An arginine on one of the target's helices sat beside a patch of nonpolar side chains, and the starting nanobody reached both with its CDR3 loop. The target was a carrier domain-containing protein from Rhodospirillales, or possibly one domain of it.

Target sequence: MNYEAVLAVVKEEMFDILDLPANTPFNPTDRFDEYGAISIDIVTIVSCCMRRLRVRVTRDALMEAGSIGELAEIFCAAQE

Starting nanobody sequence: QVQLQESGGGLVQPGGSLRLSCAASGDIDLILSVGWYRQAPGHQRELVAVKYPNLEAEYTESVKGRFTISRDNARKMVYLQMNSLKPEDTAVYYCNADRLFLRGGGIGISSYWGQGTQVTVSS

Modelled complex:
Amino acid sequence: MNYEAVLAVVKEEMFDILDLPANTPFNPTDRFDEYGAISIDIVTIVSCCMRRLRVRVTRDALMEAGSIGELAEIFCAAQE
Amino acid sequence: QVQLQESGGGLVQPGGSLRLSCAASGDIDLILSVGWYRQAPGHQRELVAVKYPNLEAEYTESVKGRFTISRDNARKMVYLQMNSLKPEDTAVYYCNADRLFLRGGGIGISSYWGQGTQVTVSS
Repeated sequence: MNYEAVLAVVKEEMFDILDLPANTPFNPTDRFDEYGAISIDIVTIVSCCMRRLRVRVTRDALMEAGSIGELAEIFCAAQE
Repeated sequence: QVQLQESGGGLVQPGGSLRLSCAASGDIDLILSVGWYRQAPGHQRELVAVKYPNLEAEYTESVKGRFTISRDNARKMVYLQMNSLKPEDTAVYYCNADRLFLRGGGIGISSYWGQGTQVTVSS
């Protein structure tokens, strides 16, 4: 999947897990906490994304994610 | 904080079985992954098995089909069932957990380790 498709998956999982209205403004450069996410939400988002995308990411790679878009980049790179 | 305590190691003959247990306490709800590592004398610590939520467990090649990792969230336990043990499986086995936390809007990971339990496979 390309970056835009991966980003769409991450956005969908985030909106679903955080119960965000569909019309919520979304910017890939936003941080997780700007949408009200707390640590358990991030665990759920990451694990659901790994399952849906059929990828695994290293702890070192995850620590590089400062934004929603950066997380999508990490998942995109984890695809062969 | 997460605390991990292993048990179940011992001396076993080739072809035998052991079940390692790892009791977890603390902030266990934030655990992203659990795993088992081992270290033989003169060798680097190596991955044996790792389990992420909702994914198939992964194993190092030399233990596939013989070892099974499992997690019981209700009991806060992680297990490693070791079957068809070989002398090359002799090592100290360590329980590992990676805890995820939110750090300034980004992702942080802390790794936790138990003290280790000795497994010896010998005639």

All structures and binding effects were computed, and none was tested experimentally. Residues are numbered sequentially along each chain, without an antibody scheme.

That arginine, target Arg59, formed a salt bridge with binder Asp98 and a hydrogen bond with binder Ser111. CDR3 also covered target Phe32, Ile42, Val43 and Leu62, while CDR2 lay against target Met50, Arg51 and Arg56. Each variant was made by mutating the current lead, initially the starting nanobody.

## Variant 1: Tyr52

Mutating tyrosine 52 to isoleucine in CDR2 was predicted to leave binding about the same. Both side chains rested against target Met50, suggesting that this contact did not require an aromatic ring. Binder Leu102 and Ile109 gained contacts with target Ser39 and Leu62, respectively, while binder Pro53 lost target Ser47. Tyrosine was kept.

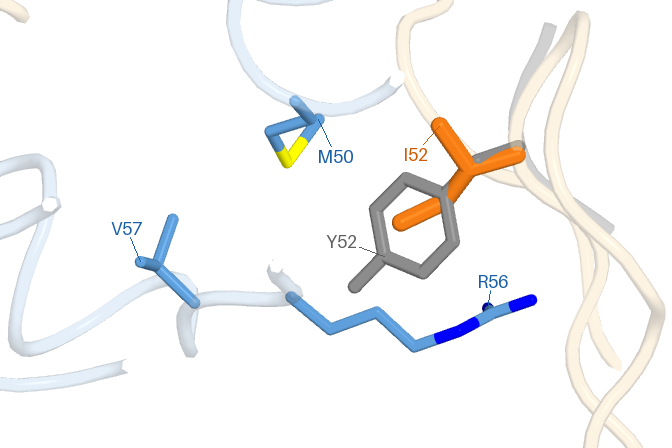
Tyrosine 52 to isoleucine, with the old side chain in gray, the new one in orange, and target Met50, Arg56 and Val57 in blue. Only one of the repeated predictions is pictured each time, with dashes for its possible hydrogen bonds; only those that persist from model to model count as bonds in the text.

## Variant 2: Ser111

Changing serine 111 to lysine in CDR3 was expected to reduce affinity. Serine had been hydrogen-bonded to target Arg59. The variant could not be placed reliably on the target, so there were no new contacts to explain the decline. It was set aside.

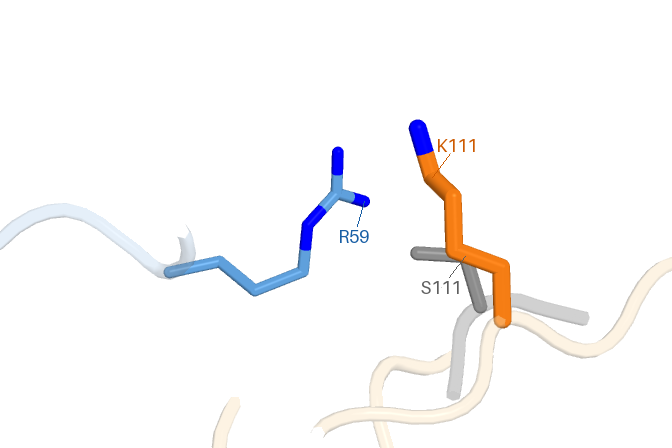
Serine 111 to lysine, shown with target Arg59.

## Variant 3: Gly104

The CDR3 mutation of glycine 104 to glutamate was predicted to be tolerated, without a gain. Glycine had only grazed target Arg31, and glutamate found no lasting partner despite its complementary charge. Binder Leu102 picked up a contact with target Ser39, but the starting design remained the current lead.

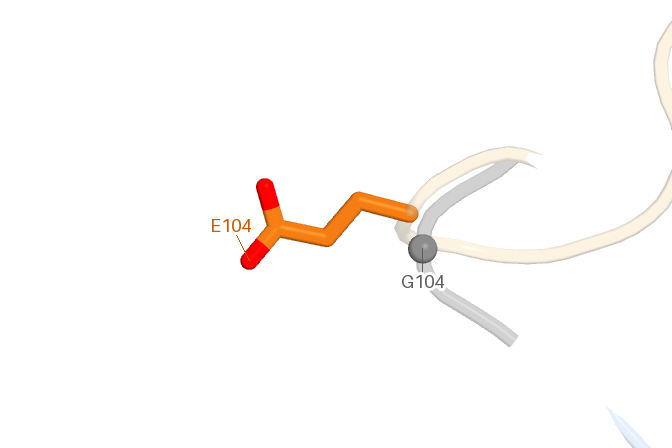
Glycine 104 to glutamate, with no target residue near enough to be drawn.

## Variant 4: Gly106

Mutating glycine 106 to arginine in CDR3 was predicted to strengthen binding. Glycine had just brushed target Ala65 and Gly66. Arginine lay along the target loop from Glu64 to Gly66, hydrogen-bonded to the Glu64 backbone and formed a salt bridge with target Glu70. Binder Ile107 also gained a backbone hydrogen bond with target Glu64. A long, positive side chain appeared to suit this acidic edge, and the variant became the current lead.

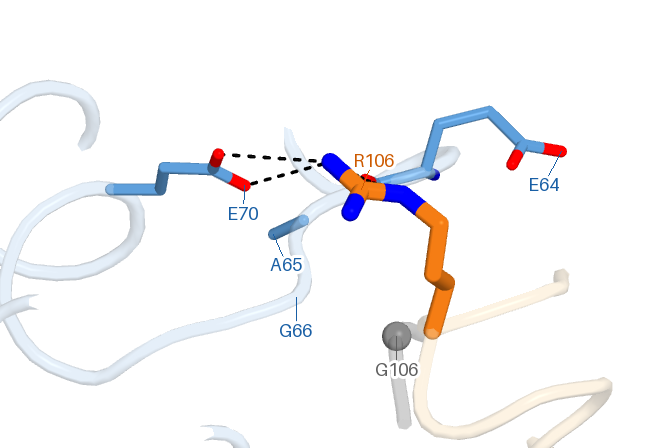
Glycine 106 to arginine, beside target Glu64, Ala65, Gly66 and Glu70.

## Variant 5: Leu100 and Arg106

Two CDR3 mutations, leucine 100 to asparagine and arginine 106 to asparagine, made the modelled interaction much weaker. No dependable bound arrangement emerged. Short, neutral and polar, asparagine probably could replace neither leucine's packing against target Ile42 and Val43 nor arginine's salt bridge to target Glu70, though the effects could not be separated. Neither mutation was kept.

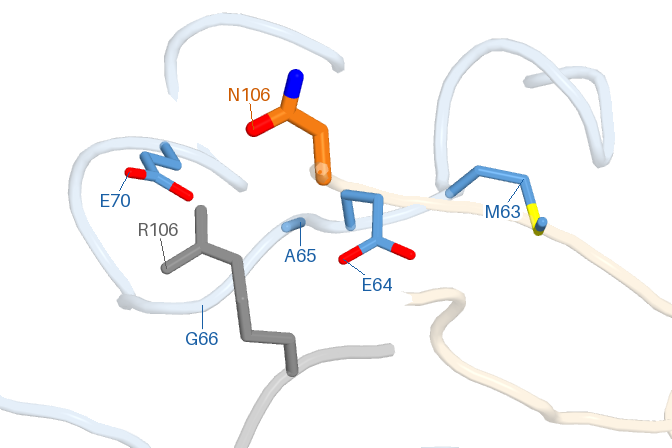
Arginine 106 to asparagine, overlaid on the earlier design's pose, with target Met63, Glu64, Ala65, Gly66 and Glu70.

## Variant 6: Ile109 and Ser111

Changing isoleucine 109 to glycine and serine 111 to arginine, both in CDR3, was expected to enhance affinity. The local contacts did not explain this. Glycine only skimmed target Arg59 and Met63, where isoleucine had packed, and the new arginine put a like charge near Arg59 in place of serine's hydrogen bond. Binder Asp98 also lost its salt bridge to that residue.

Farther away, binder Leu30, Asn54 and Leu100 gained contacts with target Val43, Arg51 and Val46, respectively, while binder Pro53 lost target Ser47 and binder Leu55 lost target Arg51. The interface may have settled differently as a whole, but neither mutation could be credited alone. Both entered the current lead.

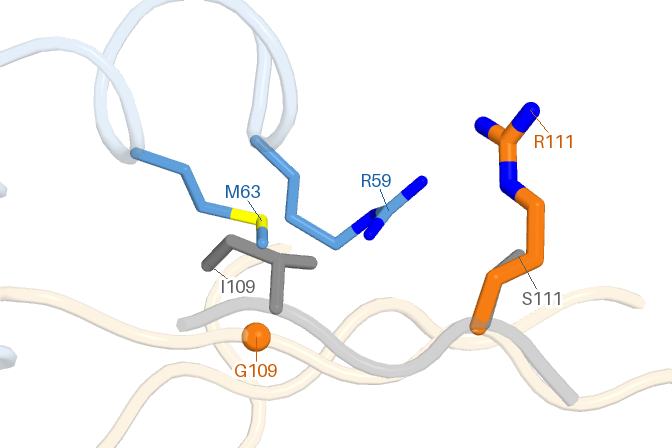
Isoleucine 109 to glycine and serine 111 to arginine, near target Arg59 and Met63.

## Variant 7: Pro53

Predicted binding hardly moved on mutating proline 53 to tyrosine in CDR2. The larger side chain turned a marginal contact with target Ser47 into fuller packing, but binder Ile107 lost its contact with target Leu62. The changes may have offset each other, and proline stayed.

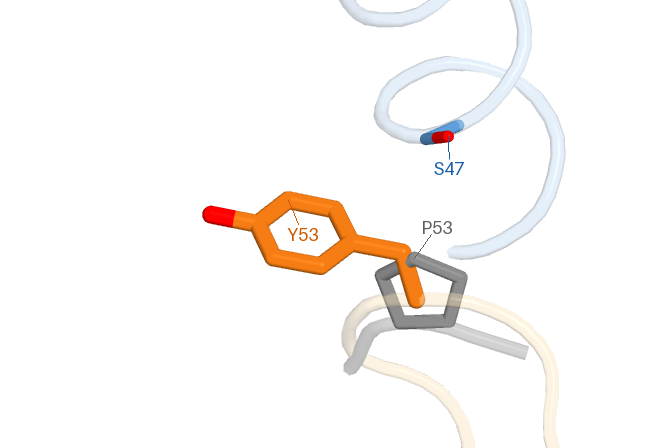
Proline 53 to tyrosine, next to target Ser47.

## Variant 8: Leu32 and Arg99

Leucine 32 to aspartate in CDR1, together with arginine 99 to aspartate in CDR3, was predicted to be highly damaging. Leucine had rested on target Met50, whereas arginine had scarcely reached target Arg59. The variant's position on the target was uncertain. Burying a carboxylate against a nonpolar surface is costly, which offered one possible explanation, but either mutation could have been responsible. Both were dropped.

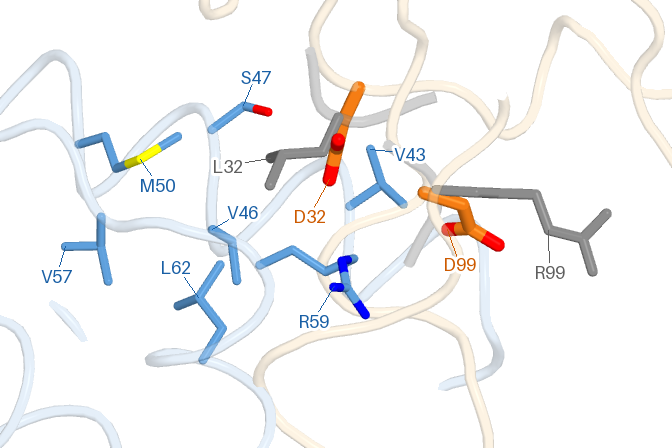
Leucine 32 to aspartate and arginine 99 to aspartate, overlaid on the earlier design's pose, with target residues including Val46, Met50, Arg59 and Leu62.

## Variant 9: Ile31 and Tyr52

Expected affinity fell sharply with isoleucine 31 to methionine in CDR1 and tyrosine 52 to aspartate in CDR2. Isoleucine had made only glancing contact with target Val43. Tyrosine, in the current lead, lay against target Met50 and Arg56 and hydrogen-bonded to the backbone of target Val57.

The variant yielded no trustworthy bound structure and was discarded. Since isoleucine had been tolerated at binder position 52, trading nonpolar bulk for a charge there was a plausible cause, although a role for the methionine was not excluded.

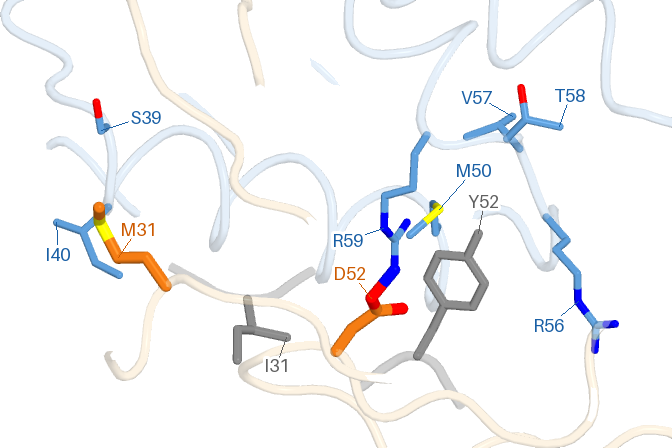
Tyrosine 52 to aspartate and isoleucine 31 to methionine, with target residues including Ser39, Ile40, Met50, Arg56 and Val57.

## Variant 10: Ile107

Mutating isoleucine 107 to tyrosine in CDR3 was predicted to weaken binding greatly. Tyrosine kept isoleucine's contacts with target Ile42 and Leu62 and added target Phe32, Met63, Ala65 and Leu71, while binder Leu32 reached target Arg59. Broader contact thus did not mean a better fit. The ring may have crowded this nonpolar pocket or buried its hydroxyl without a partner. Isoleucine was retained.

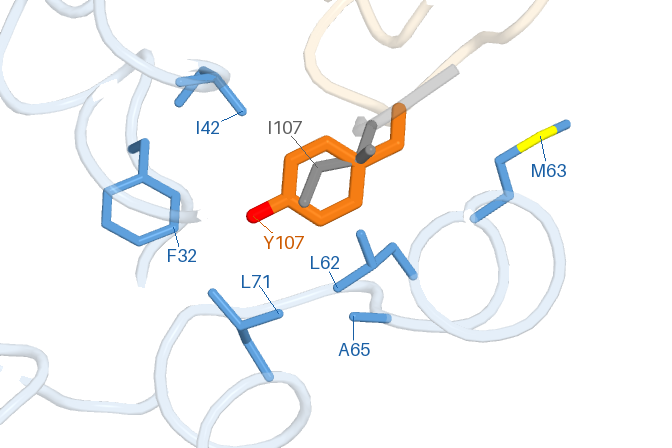
Isoleucine 107 to tyrosine, among target Phe32, Ile42, Leu62, Met63, Ala65 and Leu71.

## Variant 11: Asp98

The modelled interaction got far weaker on changing aspartate 98 to glycine in CDR3. Although its salt bridge had already gone, aspartate still leaned against target Arg59, whereas glycine made no persistent contact. The negative charge may have eased repulsion between target Arg59 and binder Arg111, or glycine may have left the loop too flexible. The current lead kept its aspartate.

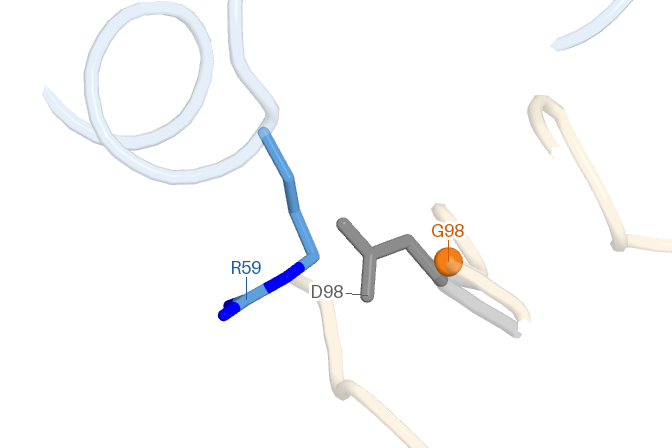
Aspartate 98 to glycine, shown with target Arg59.

## Variant 12: Asn54

In CDR2, asparagine 54 to leucine was predicted to be advantageous. Asparagine had touched only target Arg51, while leucine also covered Ser47 and Cys48 on the same helix, suggesting that a nonpolar side chain fitted this surface better. Binder Leu32 gained contacts with target Arg59 and Leu62, and binder Leu55 regained target Arg51. This variant became the current lead.

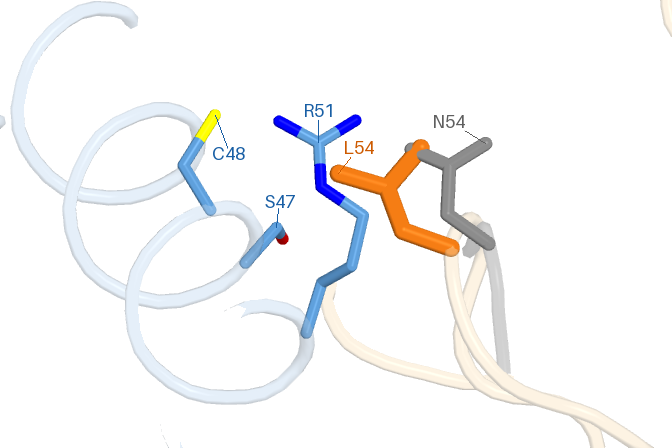
Asparagine 54 to leucine, beside target Ser47, Cys48 and Arg51.

## Variant 13: Phe101

Changing phenylalanine 101 to glycine in CDR3 was expected to reduce affinity. Neither residue did more than graze target Ser39, so direct contact explained little. Binder Leu32 lost its contact with target Leu62, hinting that the ring helped support the binder's loops. The mutation was not carried forward.

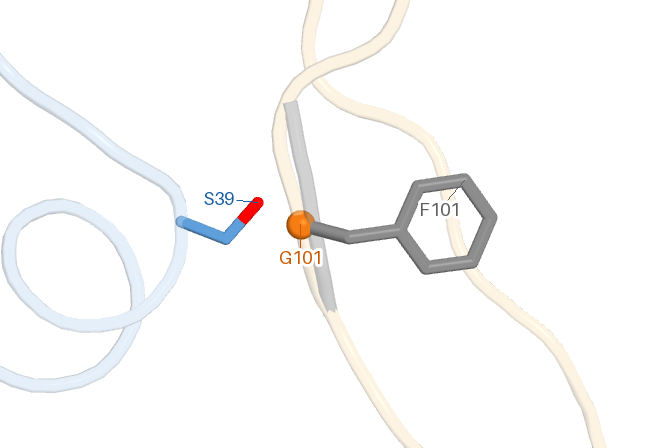
Phenylalanine 101 to glycine, near target Ser39.

## Variant 14: Leu32 and Leu54

Combining leucine 32 to methionine in CDR1 with leucine 54 to asparagine in CDR2 was predicted to weaken binding. Methionine kept the contacts with target Arg59 and Leu62 and added target Met50. Asparagine held on to target Arg51 but gave up Ser47 and Cys48. Because it reversed the favorable mutation of variant 12, asparagine was the likelier cause, while methionine's own effect remained unknown. Both leucines stayed.

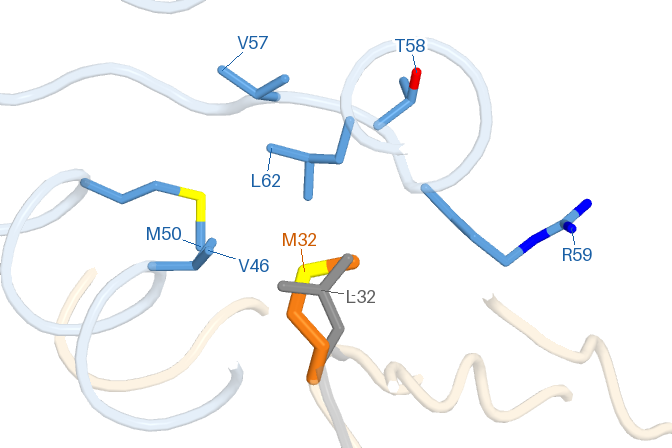
Leucine 32 to methionine, with target residues including Val46, Met50, Arg59 and Leu62.

## Variant 15: Leu32

Leucine 32 to isoleucine left expected affinity essentially unchanged. The CDR1 side chain's contacts moved from target Arg59 and Leu62 to target Val43, Val46, Ser47 and Met50. This largely nonpolar stretch seemed to offer comparable ways of seating an aliphatic residue, and the current lead was not replaced.

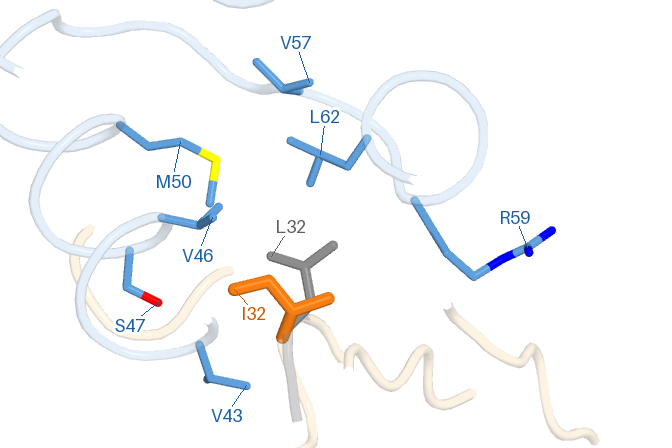
Leucine 32 to isoleucine, among target Val43, Val46, Ser47, Met50, Val57, Arg59 and Leu62.

## Variant 16: Leu100 and Ile107

With leucine 100 to isoleucine and isoleucine 107 to proline in CDR3, the modelled interaction got weaker. Binder position 100 stayed on target Leu62 and exchanged target Val46 for Val43. Proline touched only target Ala65, losing the packing against target Ile42 and Leu62 and the backbone hydrogen bonds with target Glu64 and Ala65.

Proline lacks an amide hydrogen and restricts the backbone, making it the more probable cause, though it was not tested alone. Neither mutation was adopted.

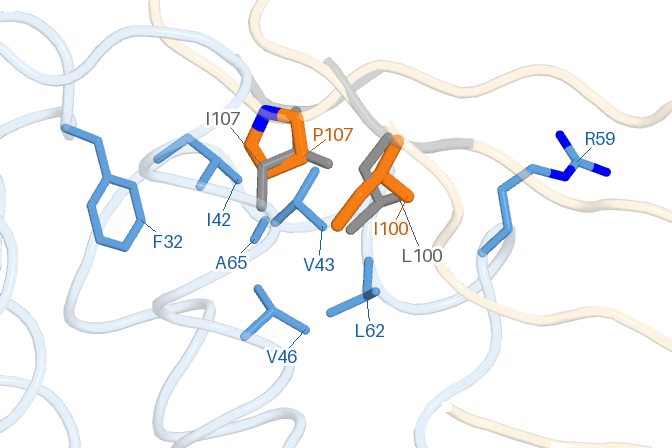
Isoleucine 107 to proline and leucine 100 to isoleucine, with target residues including Ile42, Val43, Val46, Leu62 and Ala65.

## Variant 17: Leu102

Mutating leucine 102 to methionine in CDR3 was predicted to be tolerated but no better. Methionine still met target Ala37 and Ile42, and it reached target Phe32 and Asp33 in place of Ile38. The backbone hydrogen bond to target Ser39 persisted. Either nonpolar side chain apparently served, and leucine remained.

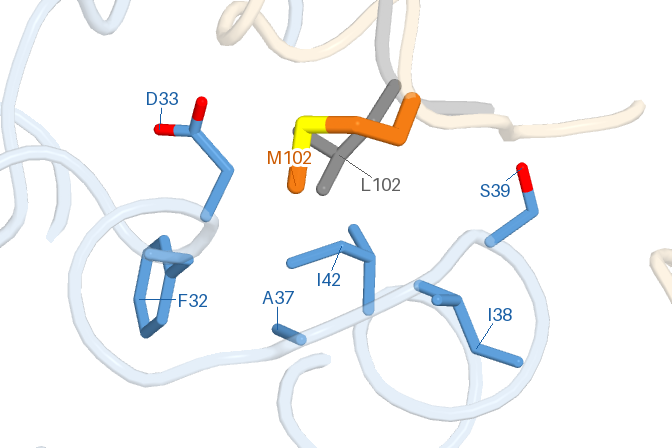
Leucine 102 to methionine, beside target Phe32, Asp33, Ala37, Ile38, Ser39 and Ile42.

## Variant 18: Leu55

Little change in binding was predicted for leucine 55 to isoleucine in CDR2. Isoleucine stayed against target Arg51 and Arg56 but lost target Met50, and binder Tyr52 no longer packed against target Val57. Those particular contacts appeared dispensable, but with nothing gained, leucine was kept.

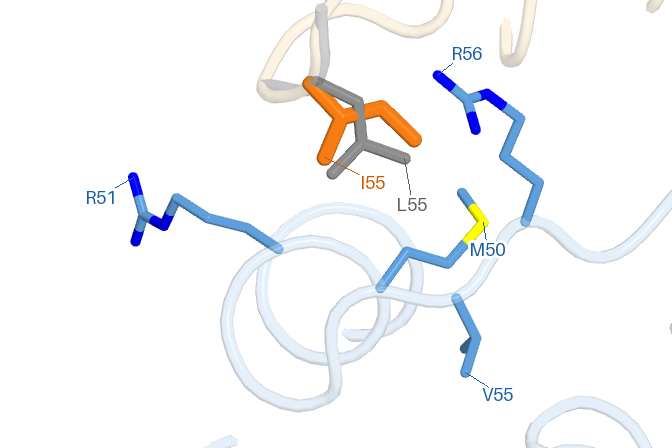
Leucine 55 to isoleucine, near target Met50, Arg51, Val55 and Arg56.

## The resulting design

The best design overall was variant 12, predicted to bind far more strongly than the starting nanobody, with a confidently modelled interface. It carried asparagine 54 to leucine, glycine 106 to arginine, isoleucine 109 to glycine and serine 111 to arginine.

Final nanobody sequence: QVQLQESGGGLVQPGGSLRLSCAASGDIDLILSVGWYRQAPGHQRELVAVKYPLLEAEYTESVKGRFTISRDNARKMVYLQMNSLKPEDTAVYYCNADRLFLRGGRIGGSRYWGQGTQVTVSS

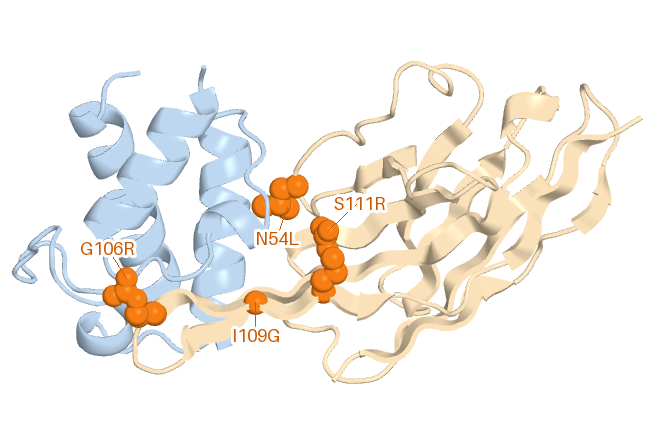
The whole final complex, with the target in pale blue, the binder in pale orange and the side chains that differ from the start as orange spheres.

## What the predictions favored

The predictions favored aliphatic CDR3 side chains over the target's nonpolar patch: binder Leu100 on target Val46 and Leu62, leucine or methionine at binder position 102 on target Ala37 and Ile42, and binder Ile107 on target Ile42 and Leu62, with its backbone bonded to the adjoining target loop. At the acidic edge, they favored arginine at binder position 106, which finally formed salt bridges with target Glu64 and Glu70.

In CDR2, they favored leucine over asparagine at position 54, against target Ser47, Cys48 and Arg51. Binder Tyr52 and Leu55 covered target Met50 and Arg56, and binder Glu56 and Glu58, never varied, added a backbone hydrogen bond and a salt bridge to that arginine. Isoleucine was an acceptable alternative at binder positions 32, 52 and 55. Near target Arg59, the predictions favored keeping binder Asp98 and taking Gly109 and Arg111 as a pair.

The single binder mutations they disfavored were tyrosine at 107, glycine at 98 or 101, and lysine at 111. With less certainty, because each came with another mutation, they also argued against aspartate at 32 or 52, asparagine at 100 or 106, and proline at 107.